Editing a nanobody against a Fis family transcriptional regulator

The target is a Fis family transcriptional regulator from Actinomycetes, or possibly one domain of it: MPSTLSDSDRTLLDFEARAPRSLGAKEESIRQELGLTPTRYYQRLNLLLESPDALAYAPQLVRRLRALRERG

The starting nanobody, numbered sequentially along its chain, is: QVQLVESGGGLVQPGGSLRLSCAASGFTISDYMMTWVRQAPGKGPEWIADIVDDEIQFRDDSTKGRFTISRDNAKNTLYLQMTSLKPEDTALYYCTALPFKDPFGLATKDYRGPGTQVTVSS

Structure prediction before any mutation:
Amino acid sequence: MPSTLSDSDRTLLDFEARAPRSLGAKEESIRQELGLTPTRYYQRLNLLLESPDALAYAPQLVRRLRALRERG
Amino acid sequence: QVQLVESGGGLVQPGGSLRLSCAASGFTISDYMMTWVRQAPGKGPEWIADIVDDEIQFRDDSTKGRFTISRDNAKNTLYLQMTSLKPEDTALYYCTALPFKDPFGLATKDYRGPGTQVTVSS
């Protein structure tokens, strides 16, 4: 049975797709725009990468992030 | 060696209660972001609640009203007290630990326990 992403799940993926490349700028934007600490942001994003619904929603992003995570 | 071991799951009727434990060894849980996650068959994992330092967050208000996350630093153990359980809560429940001092985000590997099954069924 397929499941759908929540609004907050989609917000995380959309943010990651447009996030600044500078780590400092990204972390500031995470706090300001999402109200999350970077640690919470990354933990939630890492869980989303295991979701087939996230892959279906943003296939290029999810595949890129999975590859980065595998490299370590 | 780092290890997380969950316990306390089982079969319970709707409306019931369970207390899950996540015993950690090989690291100090107060130095980590500790998270309860659940995963039902055929679905992606869903975080439920986390604690970092003394700050707690829940994914949504539905579980916040029924579930309590806590930790006992002296026992190096994380807890999830669940009440008013519903069939929709049926899942494998596991804990994760993520060091919050690592600046690399996605490159940081979390530690994950094997989980404890919670089944809510008549």

Every structure and outcome here is a prediction, and none comes from a measurement.

Q: Does the nanobody edit Asp50→Glu favour or disfavour binding?

A: It is predicted to disfavour binding. Asp50, in CDR2, forms salt bridges with the target's Arg40 and Arg44. Glutamate keeps the charge, yet the variant finds no reliable binding pose, so its extra carbon may push that charge out of place. The starting design remains the template, the best design so far, on which each trial builds.

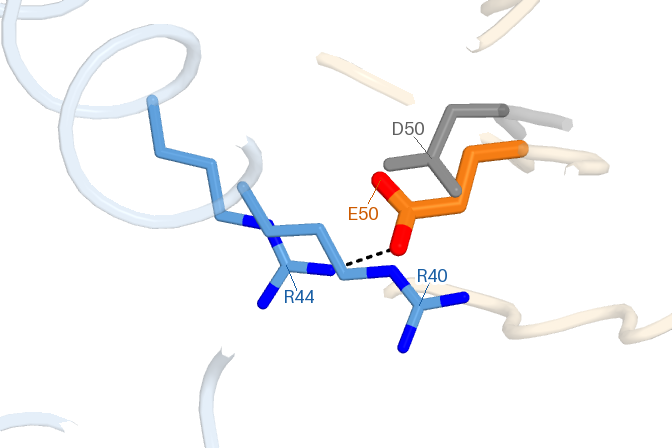
Asp50→Glu, with the old side chain in gray, the new one in orange, and target residues Arg40 and Arg44 in blue. Throughout, dashed lines are the polar contacts of just the one model drawn; only those that persist from model to model count as bonds in the text.

Q: Would swapping the template for the Ile56→Thr variant improve the design?

A: No, it is a predicted setback. Ile56 in CDR2 only grazes the target's Arg40, but with threonine the nanobody cannot be placed with confidence. So faint a contact does not explain the result.

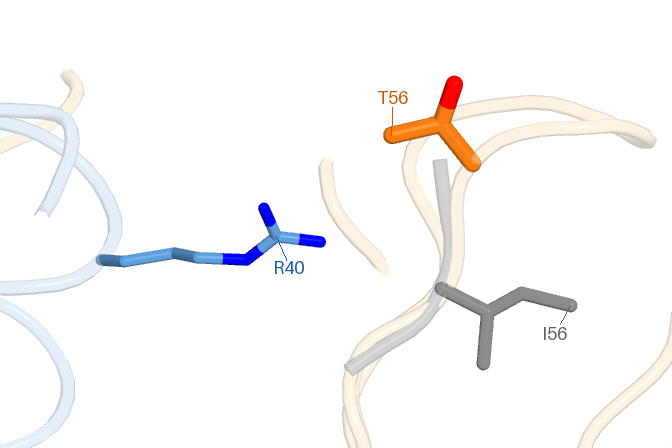
Ile56→Thr, laid onto the template's pose beside target Arg40.

Q: Is Arg59→His expected to enhance or reduce affinity?

A: It is expected to reduce it. Arg59 in CDR2 makes a hydrogen bond to the target's Ser6 and a salt bridge with its Asp9. Histidine is shorter and mostly uncharged, so it probably cannot replace that charge pair, and the variant's pose is uncertain.

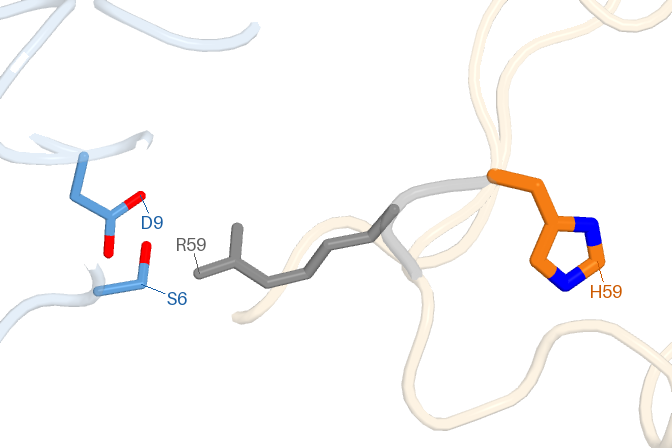
Arg59→His, laid onto the template's pose near target Ser6 and Asp9.

Q: Does Gln57→Ile favour or disfavour binding?

A: It disfavours binding in the prediction. Gln57, also in CDR2, lies against the target's Arg40 and hydrogen-bonds to its Arg44. Isoleucine has no polar group to offer these arginines, which may be why no dependable pose emerges.

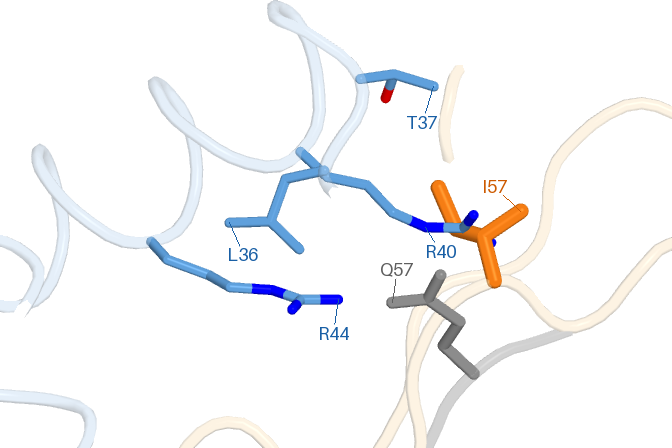
Gln57→Ile, laid onto the template's pose with target Leu36, Thr37, Arg40 and Arg44.

Q: Would the Leu106→Glu variant improve on the template?

A: No, the computed result is a setback. Leu106 in CDR3 nestles among the target's Leu45, Asn46, Leu49 and Leu65. Burying a charge in this largely hydrophobic patch is likely to be costly, and the variant has no convincing pose.

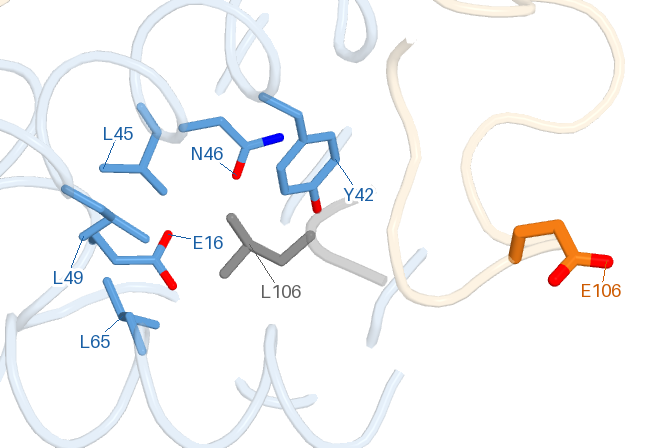
Leu106→Glu, laid onto the template's pose among target residues including Leu45, Asn46, Leu49 and Leu65.

Q: Should we expect Met33→Leu to enhance or reduce affinity?

A: It is expected to enhance it. Both side chains at this CDR1 position rest against the target's Thr39, Arg40 and Gln43, so the contacts alone do not explain the gain. Leucine is less flexible and may give up less freedom on binding. Leu33 joins the template.

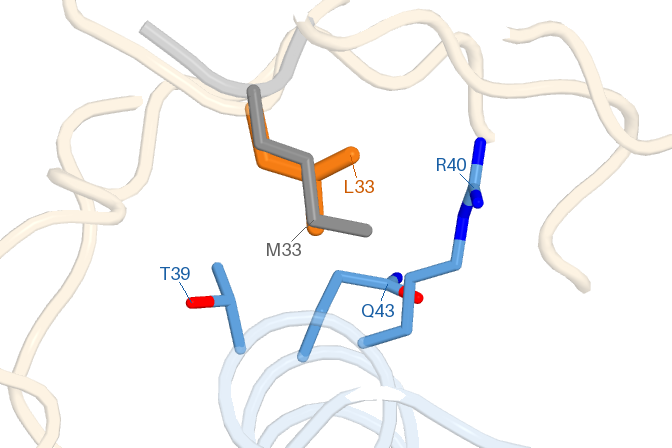
Met33→Leu beside target Thr39, Arg40 and Gln43.

Q: Does Val52→Glu + Phe104→Trp + Ala107→Leu favour or disfavour binding?

A: The combination is predicted to favour binding. In CDR2, Val52 only brushes the target's Arg40, whereas Glu52 forms a salt bridge with it and hydrogen-bonds to target Thr37. In CDR3, Phe104's faint contact with target Leu23 gives way to a tryptophan with no steady partner. Position 107 moves from target Asn46 to Leu45, a natural match for leucine.

The new charge pair and hydrophobic contact are both plausible contributors, but this trial cannot separate them. All three edits carry forward.

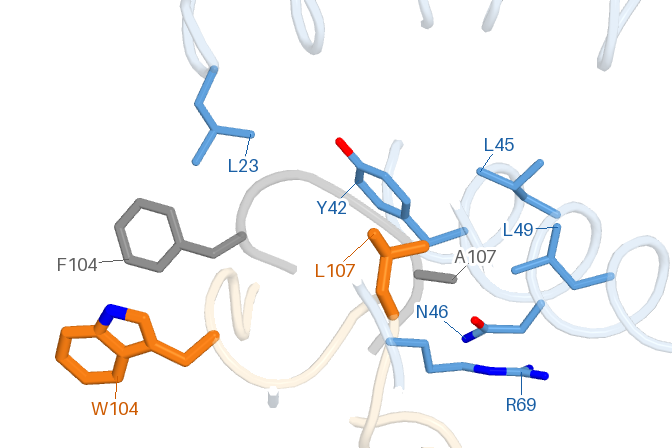
Phe104→Trp and Ala107→Leu, with target residues including Leu23, Leu45 and Asn46.

Q: Would trading the template for the Ile56→Val variant improve matters?

A: No, it is predicted to be a lateral change. Valine grazes target Arg40 just as isoleucine does, and elsewhere the nanobody's Thr96 gains a hydrogen bond to target Gln43. Threonine is about valine's size but fares worse on the earlier template, so hydrophobic character here may support the nanobody's own structure. Ile56 stays.

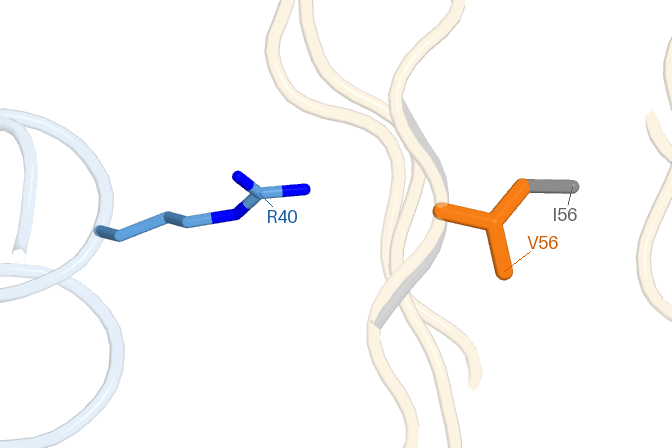
Ile56→Val beside target Arg40.

Q: Is Phe100→Lys expected to be affinity-enhancing or affinity-reducing?

A: It is expected to be enhancing. Phe100 in CDR3 has only a marginal contact with target Thr39 in this template, while Lys100 makes a backbone hydrogen bond to it. At target Gln43, the nanobody's Thr96 gains a hydrogen bond and its Thr35 loses contact. Lysine forms no salt bridge, so the benefit may come from how the loop settles. Lys100 is kept.

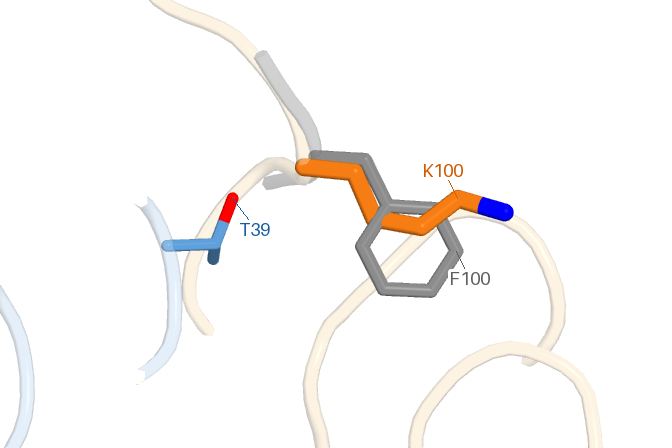
Phe100→Lys beside target Thr39.

Q: Does Leu33→Ala favour or disfavour binding?

A: It disfavours binding as modelled. Leu33 spans the target's Thr39, Arg40 and Gln43, but alanine scarcely reaches Thr39. The nanobody's Thr96 also loses its bond to target Gln43 as the Thr35 contact returns. A methyl group seems too small to cover this stretch of helix, and Leu33 stays.

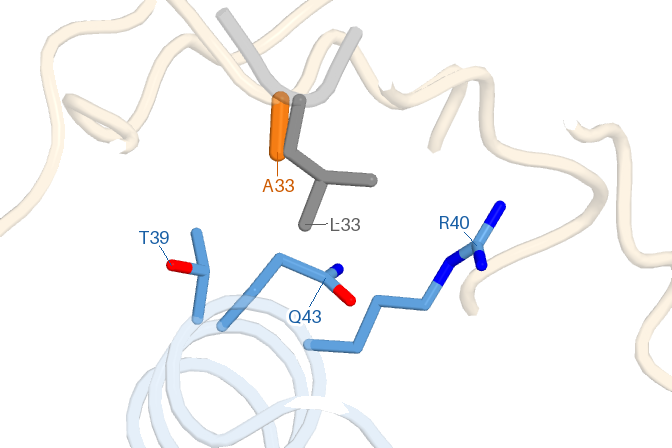
Leu33→Ala with target Thr39, Arg40 and Gln43.

Q: Would the Thr108→Gly variant be an improvement on the template?

A: Yes, a predicted improvement. This CDR3 position keeps its backbone hydrogen bond to target Asn46, and the changes appear around it. The nanobody's Trp104 now meets target Leu23, Leu106 adds a backbone bond to target Asn46, and Leu107 reaches target Leu68, although framework Arg112 loses its salt bridge with target Glu50. Glycine allows backbone angles that threonine resists, which may let the loop fit more closely. Gly108 enters the template.

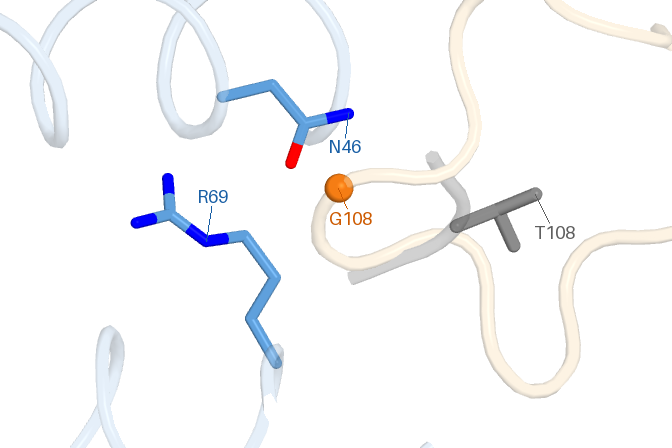
Thr108→Gly near target Asn46 and Arg69, with the old binder laid onto the new pose.

Q: Is Trp104→Gly expected to enhance or reduce affinity?

A: It is expected to do neither. Glycine gives up the contact with target Leu23. The nanobody's Thr96 and Asp110 also lose their hold on target Gln43, while its Thr35 regains contact there. The large ring appears dispensable, but with no gain from removing it, the template keeps Trp104.

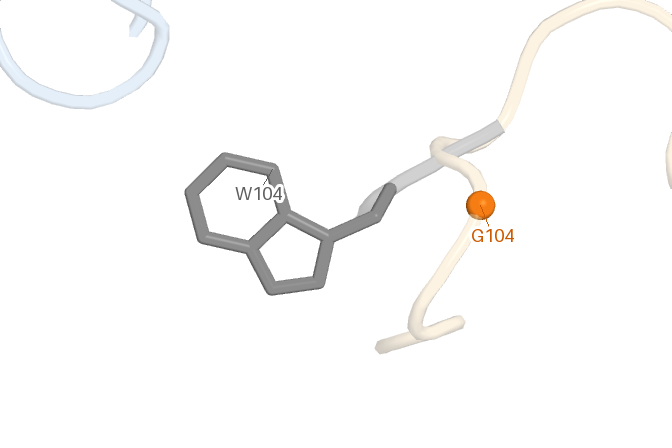
Trp104→Gly, with the old binder laid onto the new pose and no target residue close enough to draw.

Q: Does Leu33→Trp + Glu55→Trp + Leu98→His favour or disfavour binding?

A: It is predicted to disfavour binding strongly. In the template, Leu33 and CDR3's Leu98 together cover the target's Thr39, Arg40, Tyr42 and Gln43, while Glu55 in CDR2 holds Arg40 through a salt bridge and a backbone hydrogen bond. The variant has no trustworthy pose. Crowding by bulky rings and the loss of an acid are possible causes, though no single edit can be blamed. None is kept.

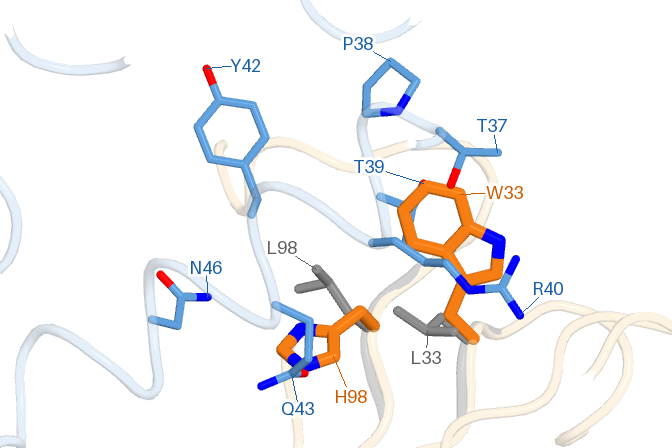
Leu33→Trp and Leu98→His, laid onto the template's pose near target residues including Thr39, Arg40, Tyr42 and Gln43.

Q: Would swapping in the Glu52→Thr variant improve the design?

A: No, the prediction is a setback. Threonine loses the hydrogen bond to target Thr37 and the salt bridge with target Arg40, which it only skims. The nanobody's Thr96 and Asp110 let go of target Gln43 too, but that also happens with Trp104→Gly at no evident cost. This points to glutamate's reach and charge as useful in their own right, and Glu52 stays.

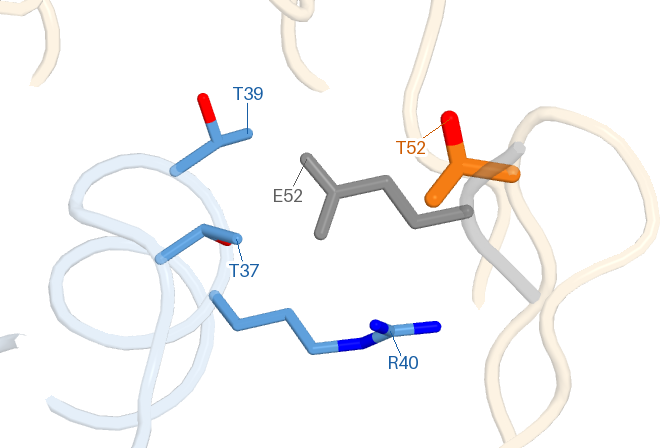
Glu52→Thr with target Thr37, Thr39 and Arg40.

Q: Should Pro99→Leu + Leu106→Phe + Gly108→Asp enhance or reduce affinity?

A: These CDR3 edits are expected to reduce it. Position 99 loses its light touch on target Thr39. Leu106, which in this template lies against target Tyr42, becomes a phenylalanine that keeps that contact but drops the backbone bond to target Asn46. Asp108 likewise lacks glycine's bond to Asn46 and merely brushes target Gly72.

Elsewhere, the nanobody's Leu107 leaves target Arg69, and its Arg112 trades a bond to the Asn46 backbone for the salt bridge with target Glu50. The unravelling around Asn46 is a plausible cause, but it cannot be assigned to one edit. The template is unchanged.

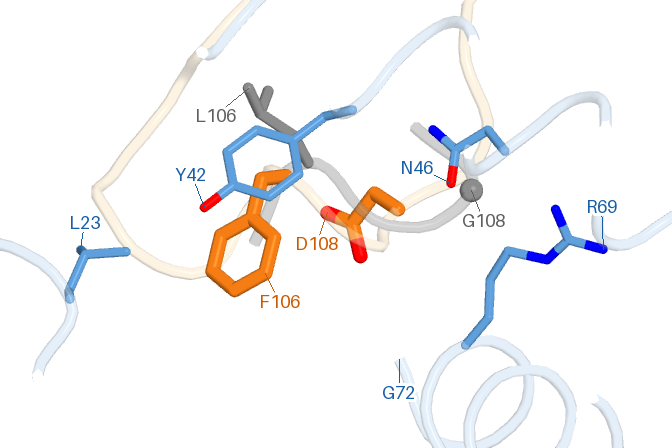
Leu106→Phe and Gly108→Asp with target Leu23, Tyr42, Asn46, Arg69 and Gly72.

Q: Does Leu98→Ile favour or disfavour binding?

A: It is computed to disfavour binding. Leu98 touches the target's Thr39, Tyr42 and Gln43, whereas isoleucine keeps only Gln43. The nanobody's Asp110 also loses its hydrogen bonds to target Gln43 and Asn46. Gains elsewhere, including Lys43 against target Pro2 and Arg112 paired with target Glu50, do not compensate. Isoleucine branches closer to the backbone, a shape that seems to fit this helix less well, so Leu98 stays.

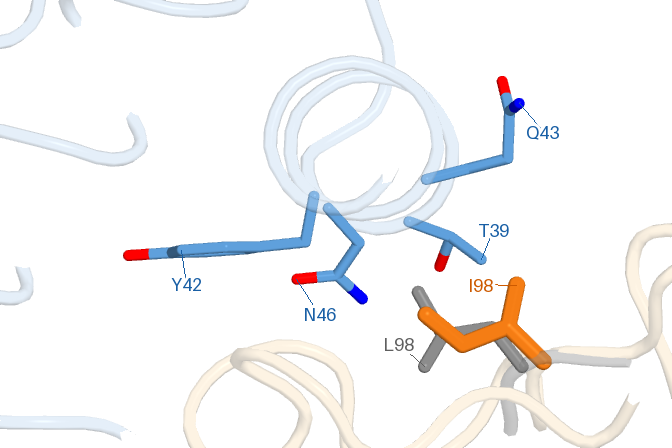
Leu98→Ile with target Thr39, Tyr42, Gln43 and Asn46.

The best design of the series carries Met33→Leu + Val52→Glu + Phe100→Lys + Phe104→Trp + Ala107→Leu + Thr108→Gly. It is predicted to be far better than the start, with a confidently modelled interface. Its sequence is: QVQLVESGGGLVQPGGSLRLSCAASGFTISDYLMTWVRQAPGKGPEWIADIEDDEIQFRDDSTKGRFTISRDNAKNTLYLQMTSLKPEDTALYYCTALPKKDPWGLLGKDYRGPGTQVTVSS

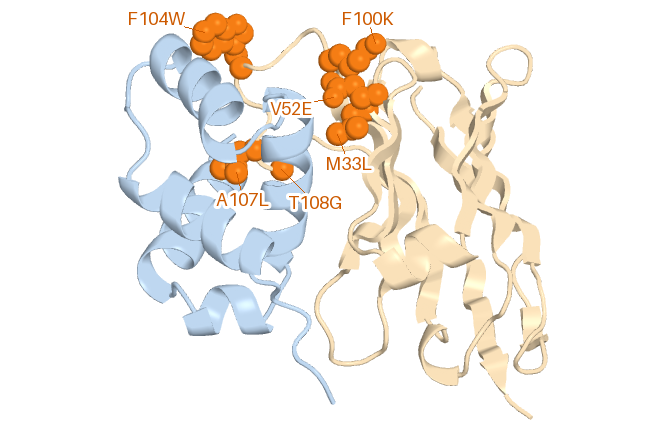
The whole final complex, with the target in pale blue, the nanobody in pale orange and side chains that differ from the start as orange spheres.

Against this target, the predictions favour an acidic, polar CDR2. The binder's Asp50, Glu52 and Glu55 surround target Arg40, while its Asp50 and Gln57 also engage target Arg44. Reach seems to matter as well as charge, with the shorter acid preferred at 50. Nearby, binder Arg59 supplies a long, positive partner for target Asp9.

They also favour medium-sized hydrophobic side chains on the target's helices. Leucines at binder positions 33 and 98 cover the stretch from target Thr39 to Gln43, Leu106 meets target Tyr42, and Leu107 occupies the patch of target Leu45, Leu49, Leu65 and Leu68. The framework's Val37, Pro45 and Trp47 gather around target Leu47, though no trial tests them. In CDR3, lysine at 100 and glycine at 108 are preferred, apparently for a loop shape that supports hydrogen bonds to target Gln43 and Asn46, while position 104 can do without a large ring.

The predictions argue against removing the polar partners of the target's arginines, shrinking binder position 33 to alanine, or placing threonine at 56, isoleucine at 98 or a negative charge against the target's leucine patch. Combinations that crowd the helix with rings or undo the bonds to target Asn46 are also best avoided.